# A nanobody against a DUF600 family protein

The surface this nanobody covers, on a DUF600 family protein from Alphaproteobacteria, is made of strands, neighbouring loops and short stretches of helix. It mixes charged side chains with nonpolar ones. All structures and binding effects described here are computed, and none is measured.

Target sequence: MTFDKVRADALIVEIGRMIAADPSYVSRDWIGAALVIEVAPRRRMYGFVYLADGDWEAETPGDFEIIEKAETLSDIMAVEDKRWTRCLVQLTQPGPELKIQFDYGSEDWNVSPSNHVEMVDKLRP

Starting nanobody: QVQLVESGGALVQPGGSLRLSCAASGFPLRLATARWYRQAPGKEREWVAGMFASDGATSYEDSVKGRFTISRDDARNTVYLQMNSLKPEDTAVYYCNVVNLFSYWGQGTQVTVSS

Predicted structure:
Amino acid sequence: MTFDKVRADALIVEIGRMIAADPSYVSRDWIGAALVIEVAPRRRMYGFVYLADGDWEAETPGDFEIIEKAETLSDIMAVEDKRWTRCLVQLTQPGPELKIQFDYGSEDWNVSPSNHVEMVDKLRP
Amino acid sequence: QVQLVESGGALVQPGGSLRLSCAASGFPLRLATARWYRQAPGKEREWVAGMFASDGATSYEDSVKGRFTISRDDARNTVYLQMNSLKPEDTAVYYCNVVNLFSYWGQGTQVTVSS
Repeated sequence: MTFDKVRADALIVEIGRMIAADPSYVSRDWIGAALVIEVAPRRRMYGFVYLADGDWEAETPGDFEIIEKAETLSDIMAVEDKRWTRCLVQLTQPGPELKIQFDYGSEDWNVSPSNHVEMVDKLRP
Repeated sequence: QVQLVESGGALVQPGGSLRLSCAASGFPLRLATARWYRQAPGKEREWVAGMFASDGATSYEDSVKGRFTISRDDARNTVYLQMNSLKPEDTAVYYCNVVNLFSYWGQGTQVTVSS
């Protein structure tokens, strides 16, 4: 059982482009970015931008279409009963270069105020 | 529990001014990036202005530069959008958006610019 890889790859590229083009990202001189996109059970995002001076800040796109495309991507990639509900998108300047990872339930990408700084380092591209 | 409540939307004539407010509860706004978005009927929601958490730097969409100002009152935990020289094309529902660990949205406030 396989999925439509051509369509999936196209969506992945589009998601990366939409993140990099978001006004909050464009107006910041970032060298790296990490975004966790949750499509279920809640539709939400959290992420960070990494600055050239070694600093970072919490940042997410304002465009909900990114989550909708991630939902479509999860649907496309679903094979039988296996479906991911979270993905990690990482961008590295220049380019930017894009990496994506999918959580089928075994990744520890939960964030809270108590582990916030640890997650900044863990998710750094 | 994070909540954002926008207010200040009204009917105004072209050339008029309004100040929108977004009162936050559940976390300190000084620790978050604040943004304003707007959505006109039949159009996609668009970014209008932002204020970054890390250094308080502001940025604006080209069509509102020089007319709109985003600001924050930490004592009242409220972010504002001062809108001057309003035009009919500024008519929209305005949404407050705040980013700390996650992204949060208000329900919106209607601004109508019409003679």

Numbering runs sequentially along each chain, without an antibody scheme. At the start, the binder's Arg35 in CDR1 forms a salt bridge with target Glu59, CDR2 meets target Arg28 and Glu57, and CDR3 lies across the target's strands and the region from Val111 to His116. Each design is made from, and compared with, the best so far, called the template.

## Serine in place of Leu101

With serine in place of Leu101 in CDR3, predicted affinity is lower. The leucine rests against target Ser112, Pro113 and His116, while the serine design cannot be placed reliably. A small polar side chain probably leaves too much of this patch uncovered.

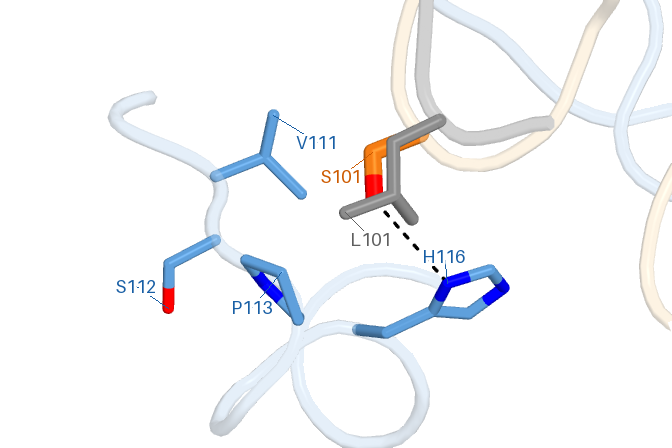
Serine in place of Leu101 near target Pro113 and His116, with the old side chain gray, the new one orange and target residues blue. These views use one predicted model apiece and draw its polar contacts as dashes; a bond that most other predictions lack is treated as absent in the text.

## Aspartate in place of Phe102

Aspartate in place of Phe102 is predicted to impair binding. This CDR3 ring lies against target Arg44, Met45, Tyr46 and Val111; without it, the model finds no dependable arrangement. An acid might seem a good partner for Arg44, but nonpolar contact appears to count for more here.

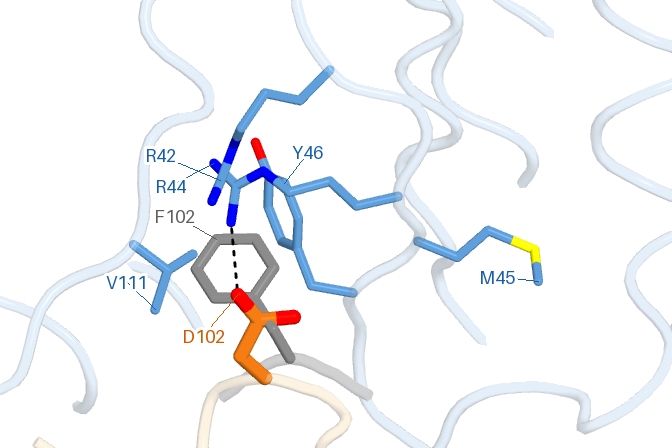
Aspartate in place of Phe102, beside target Arg44, Met45, Tyr46 and Val111.

## Tyrosine in place of Asn100

Tyrosine in place of Asn100 in CDR3 makes the modelled interaction stronger, and this design becomes the template. The asparagine only grazes target Ala58, and the tyrosine makes no consistent contact, so any benefit is probably indirect. Elsewhere, binder Arg35 settles against target Ser24, and binder Glu44 no longer sits near the like charge of target Glu65, although binder Ser54 loses its packing against target Glu57.

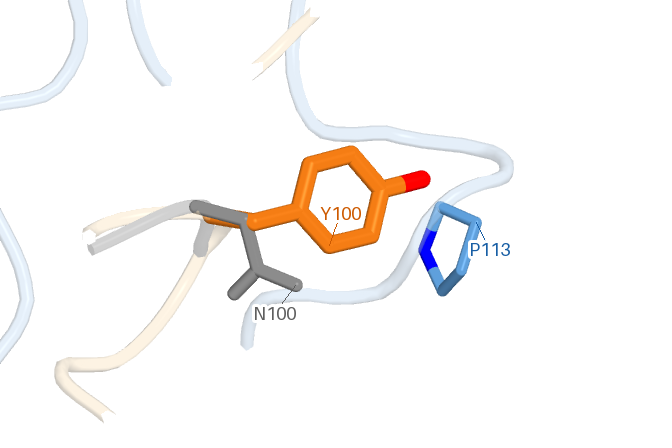
Tyrosine in place of Asn100, shown with target Pro113.

## Leucine in place of Val99

For leucine in place of Val99, the predicted effect is strongly negative. This CDR3 valine fits against target Ala58 and Glu59, and the leucine design has no trustworthy docking. Both residues are nonpolar, which suggests that the longer side chain lacks room.

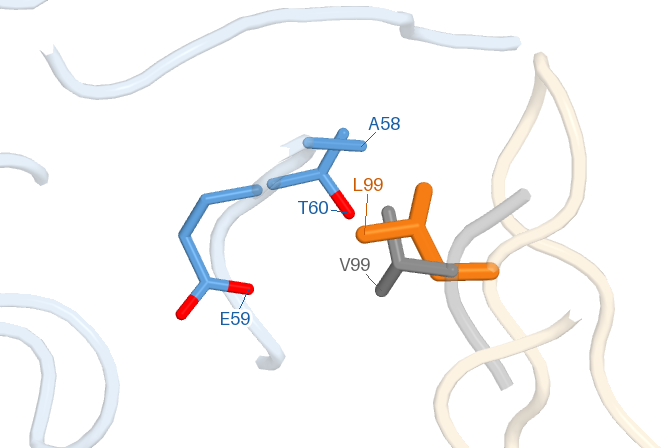
Leucine in place of Val99, beside target Ala58, Glu59 and Thr60.

## Arginine in place of Val99

Arginine in place of Val99 leaves the nanobody much less likely to bind, by the model. Target Glu59 offers an opposite charge, yet the valine's contacts give way to an uncertain placement. As with leucine, crowding is a plausible cause.

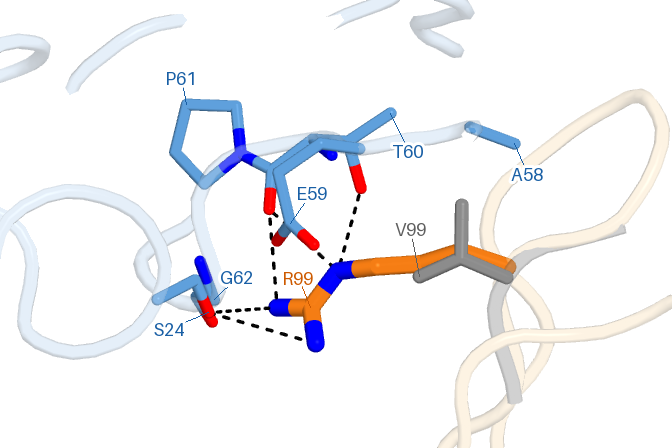
Arginine in place of Val99, with target Ser24 and the stretch from Ala58 to Gly62.

## Tyrosine in place of Ala53, glutamate in place of Ser54

With tyrosine in place of Ala53 and glutamate in place of Ser54, both in CDR2, predicted affinity is far lower. In the template, Ala53 brushes target Glu57, and Ser54 hydrogen-bonds to target Arg28 and Glu57. The new complex is too uncertain to read. Bulk at 53 or an acid close to Glu57 could each be responsible.

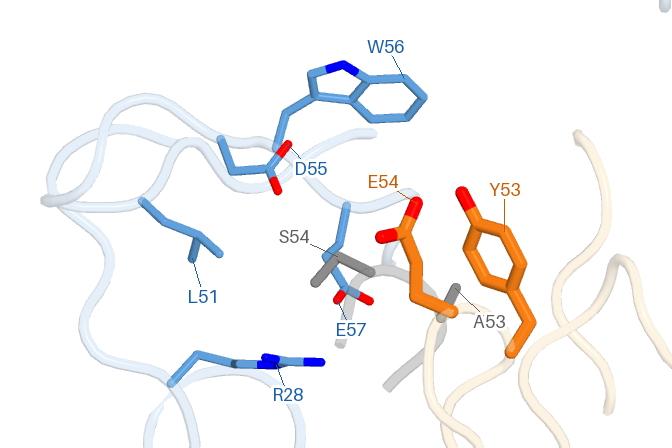
Tyrosine in place of Ala53 and glutamate in place of Ser54, near target Arg28, Asp55 and Glu57.

## Asparagine in place of Phe102

The modelled interaction gets much weaker with asparagine in place of Phe102. No reliable binding mode replaces the ring's contacts with target Arg44 to Tyr46 and Val111. Asparagine is neutral, so aspartate's charge is unlikely to be the whole explanation for the earlier loss; both residues lack the broad nonpolar face.

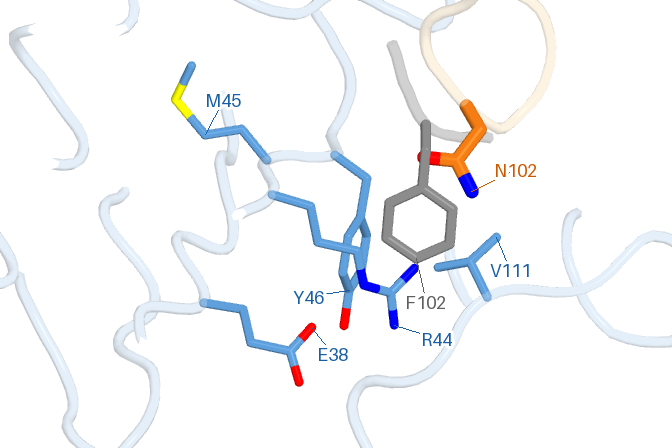
Asparagine in place of Phe102, among target Glu38, Arg44, Met45, Tyr46 and Val111.

## Tryptophan in place of Thr33, tyrosine in place of Phe102

Together, tryptophan in place of Thr33 and tyrosine in place of Phe102 are predicted to impair binding severely. Thr33 in CDR1 lightly touches target Glu57, Ala58 and Glu59, while Phe102 sits against the strand carrying target Tyr46. The model cannot settle on a complex for the mutant. Either enlargement might crowd the interface, and this design cannot separate them.

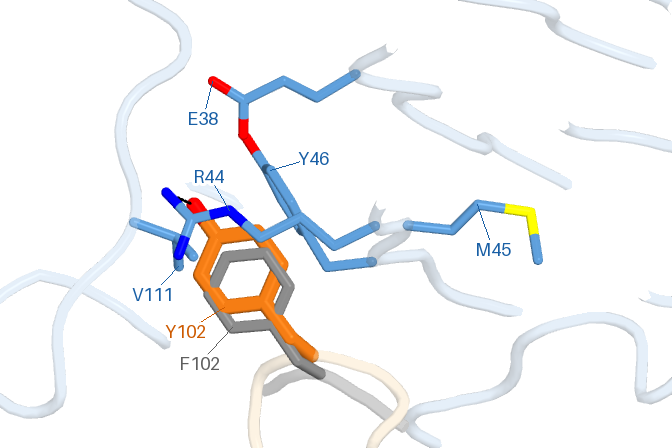
Tyrosine in place of Phe102, near target Glu38, Arg44, Tyr46 and Val111.

## Tryptophan in place of Phe102

Tryptophan in place of Phe102 has a large negative predicted effect. It keeps an aromatic face for target Met45, Tyr46 and Val111, but the docking again becomes unreliable. With smaller polar residues and a larger ring all losing, the site seems to select for phenylalanine's shape as well as its nonpolar character.

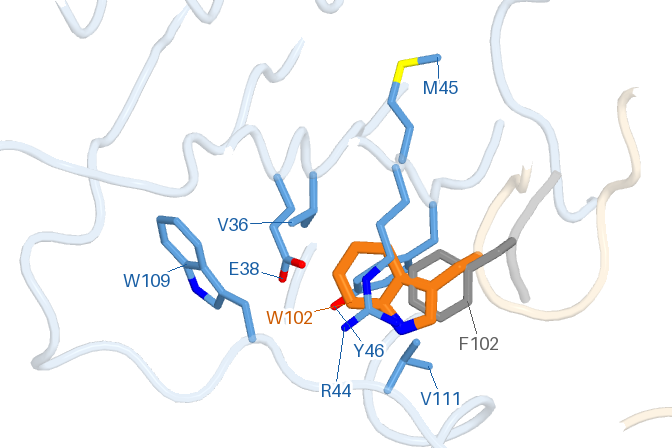
Tryptophan in place of Phe102, with target Val36, Glu38, Tyr46, Trp109 and Val111.

## Histidine in place of Phe52

Histidine in place of Phe52 in CDR2 is predicted to improve binding and joins Tyr100 in the template. The phenylalanine leans on target Ser27, Arg28 and Glu57. Histidine lies against Ser24, Arg28 and Glu57 and adds hydrogen bonds to Ser27 and Glu57, while binder Ser54 regains its packing on Glu57. A ring with polar nitrogens appears better matched to these polar neighbours.

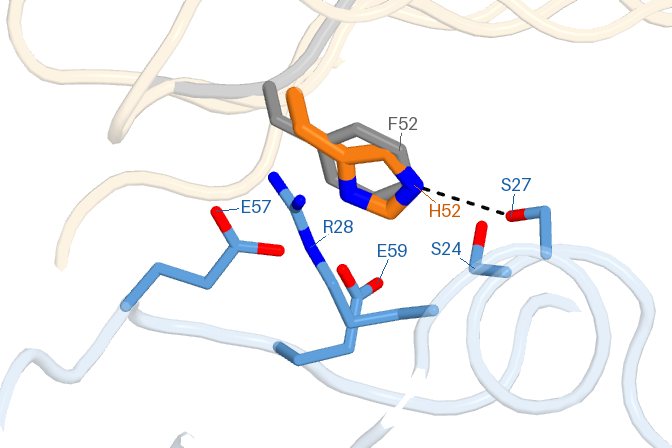
Histidine in place of Phe52, among target Ser24, Ser27, Arg28 and Glu57.

## Isoleucine in place of Thr33

With isoleucine in place of Thr33, the nanobody is far less likely to bind, by the model. The threonine's contact with target Glu57 to Glu59 is light, yet its replacement leaves the complex poorly defined. Like the tryptophan tried earlier, isoleucine adds bulk and removes a hydroxyl beside acidic residues, and either change may matter.

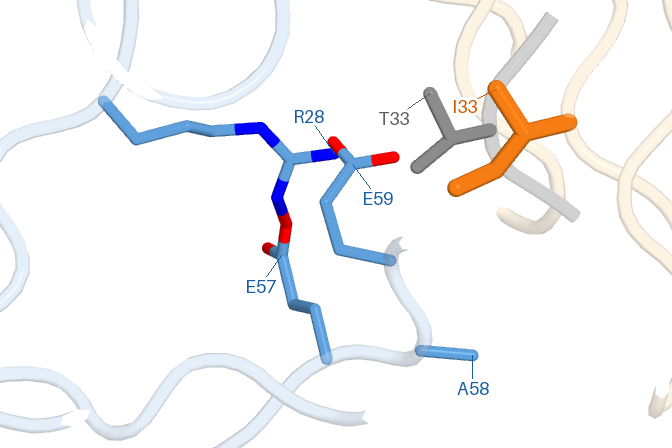
Isoleucine in place of Thr33, beside target Glu57, Ala58 and Glu59.

## Threonine in place of Asp55

Predicted affinity is much lower with threonine in place of the binder's Asp55 in CDR2. A salt bridge to target Arg28 is traded for a hydrogen bond to target Glu57. Binder His52 also loses its bond to target Ser27, and binder Ser54 loses its bond to Arg28 and its backbone bond to Glu57. The charge pair probably helps hold the whole loop in position.

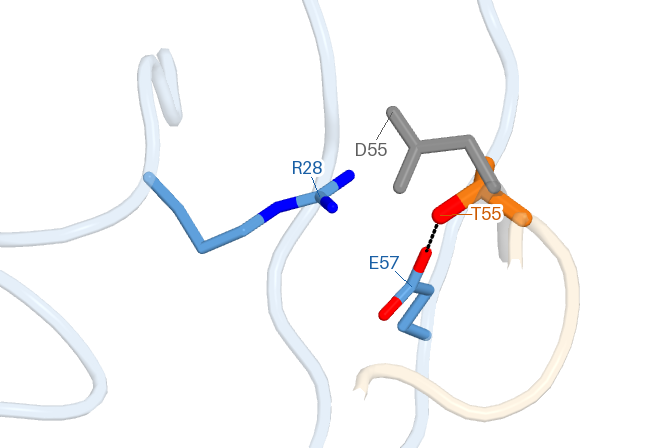
Threonine in place of binder Asp55, with target Arg28 and Glu57.

## Isoleucine in place of Leu101

Isoleucine in place of Leu101 has a positive predicted effect and is carried into the template. Contact with target Pro113 and His116 persists, while contact with Ser112 shifts to Val111. Branching closer to the backbone seems to give a side chain of the same size a more nonpolar partner.

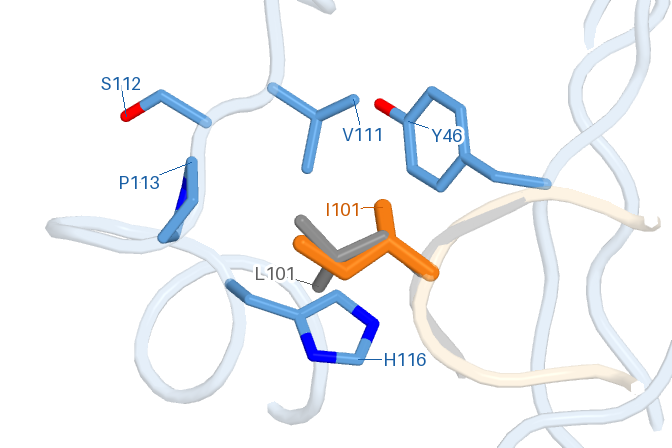
Isoleucine in place of Leu101, near target Val111, Ser112, Pro113 and His116.

## Tyrosine in place of Ile101

Tyrosine in place of Ile101 makes the modelled interaction much weaker. It touches target Val111, Pro113 and His116 just as isoleucine does, so the contacts do not explain the loss. Alongside the serine result, it suggests a preference for a medium-sized aliphatic residue.

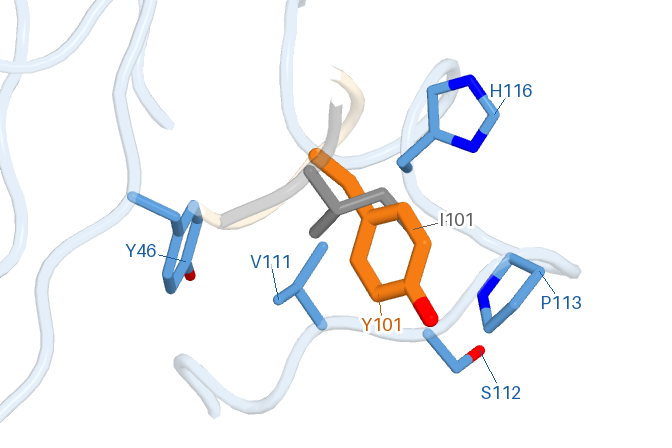
Tyrosine in place of Ile101, near target Val111, Pro113 and His116.

## Arginine in place of Ala53, glycine in place of Ser54

Arginine in place of Ala53, combined with glycine in place of Ser54, gives far lower predicted affinity. Where alanine skims target Glu57, arginine hydrogen-bonds to the backbone of target Trp56. Glycine keeps none of the serine's contacts with target Arg28 and Glu57. Lost contact, a more flexible loop or bulk at 53 may each contribute.

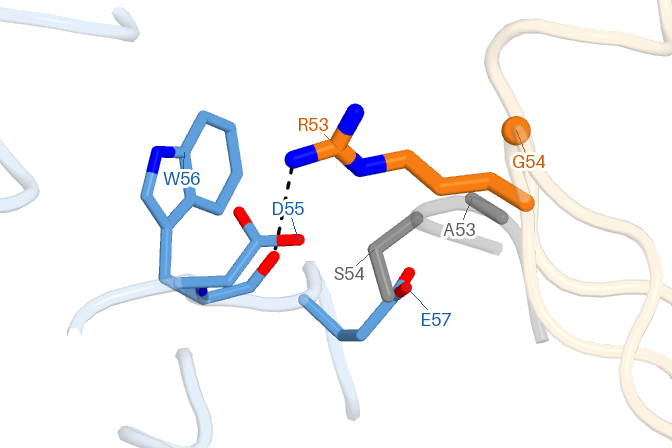
Arginine in place of Ala53 and glycine in place of Ser54 near target Asp55, Trp56 and Glu57, with the old binder laid onto the new pose.

## Leucine in place of Ser54, alanine in place of Ser103

With leucine in place of Ser54 and alanine in place of Ser103, the nanobody is more likely to bind, by the model, and both mutations are kept. Leucine gives up the serine's side-chain hydrogen bonds to target Arg28 and Glu57, retains the backbone bond to Glu57, and rests against target Asp55. In CDR3, residue 103 only skims target Met45 and Thr60, before and after. The visible change is at 54, but neither mutation is tested alone. Evidently the serine's hydroxyl is dispensable in this combination.

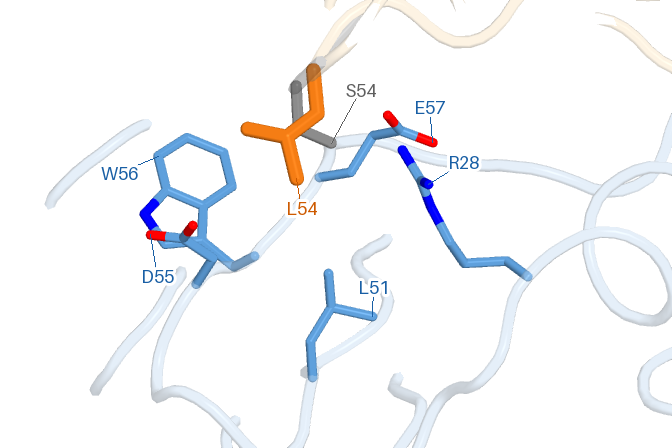
Leucine in place of Ser54, with target Arg28, Leu51, Asp55, Trp56 and Glu57.

## What this target wants from a binder

The best design carries His52, Leu54, Tyr100, Ile101 and Ala103. Its predicted affinity is far higher than the starting nanobody's, and its interface is modelled with confidence.

Final nanobody: QVQLVESGGALVQPGGSLRLSCAASGFPLRLATARWYRQAPGKEREWVAGMHALDGATSYEDSVKGRFTISRDDARNTVYLQMNSLKPEDTAVYYCNVVYIFAYWGQGTQVTVSS

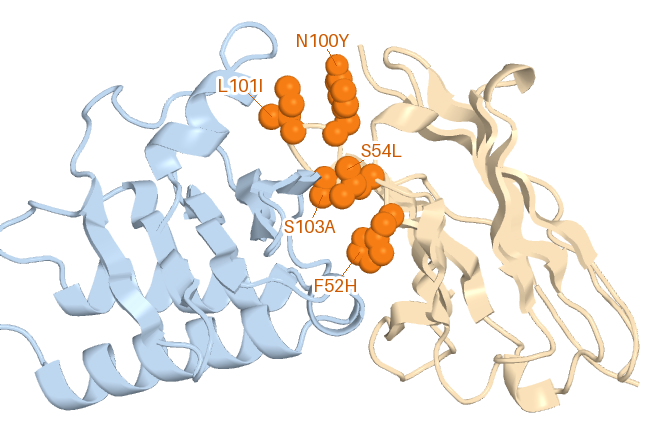
The whole final complex, with the target pale blue, the binder pale orange and the side chains that differ from the start as orange spheres.

In CDR3, the predictions favor closely fitted nonpolar side chains: valine at 99 against target Glu59, isoleucine at 101 against target Val111, Pro113 and His116, and phenylalanine at 102 against target Arg44 to Tyr46 and Val111. Tyrosine is preferred to asparagine at 100, despite making no lasting contact.

In CDR2, they favor histidine at 52, hydrogen-bonding to target Ser27 and Glu57, and aspartate at 55, paired with target Arg28. Binder residues 53 and 54 form backbone bonds to Glu57, and leucine at 54 is supported only together with Ala103. In CDR1, Thr33 is worth keeping, and in the final model it hydrogen-bonds to target Glu59. Binder Arg35, which ties together target Ser24, Glu59 and Thr60, is untested by mutation, as are framework Trp47 on target Pro23 and Trp105 on target Gly62.

The predictions argue against larger side chains at binder positions 33, 99, 101 and 102, small polar ones at 101 and 102, and removing the charge at 55. Large residues at 53 also look risky, though they appear only alongside a second mutation.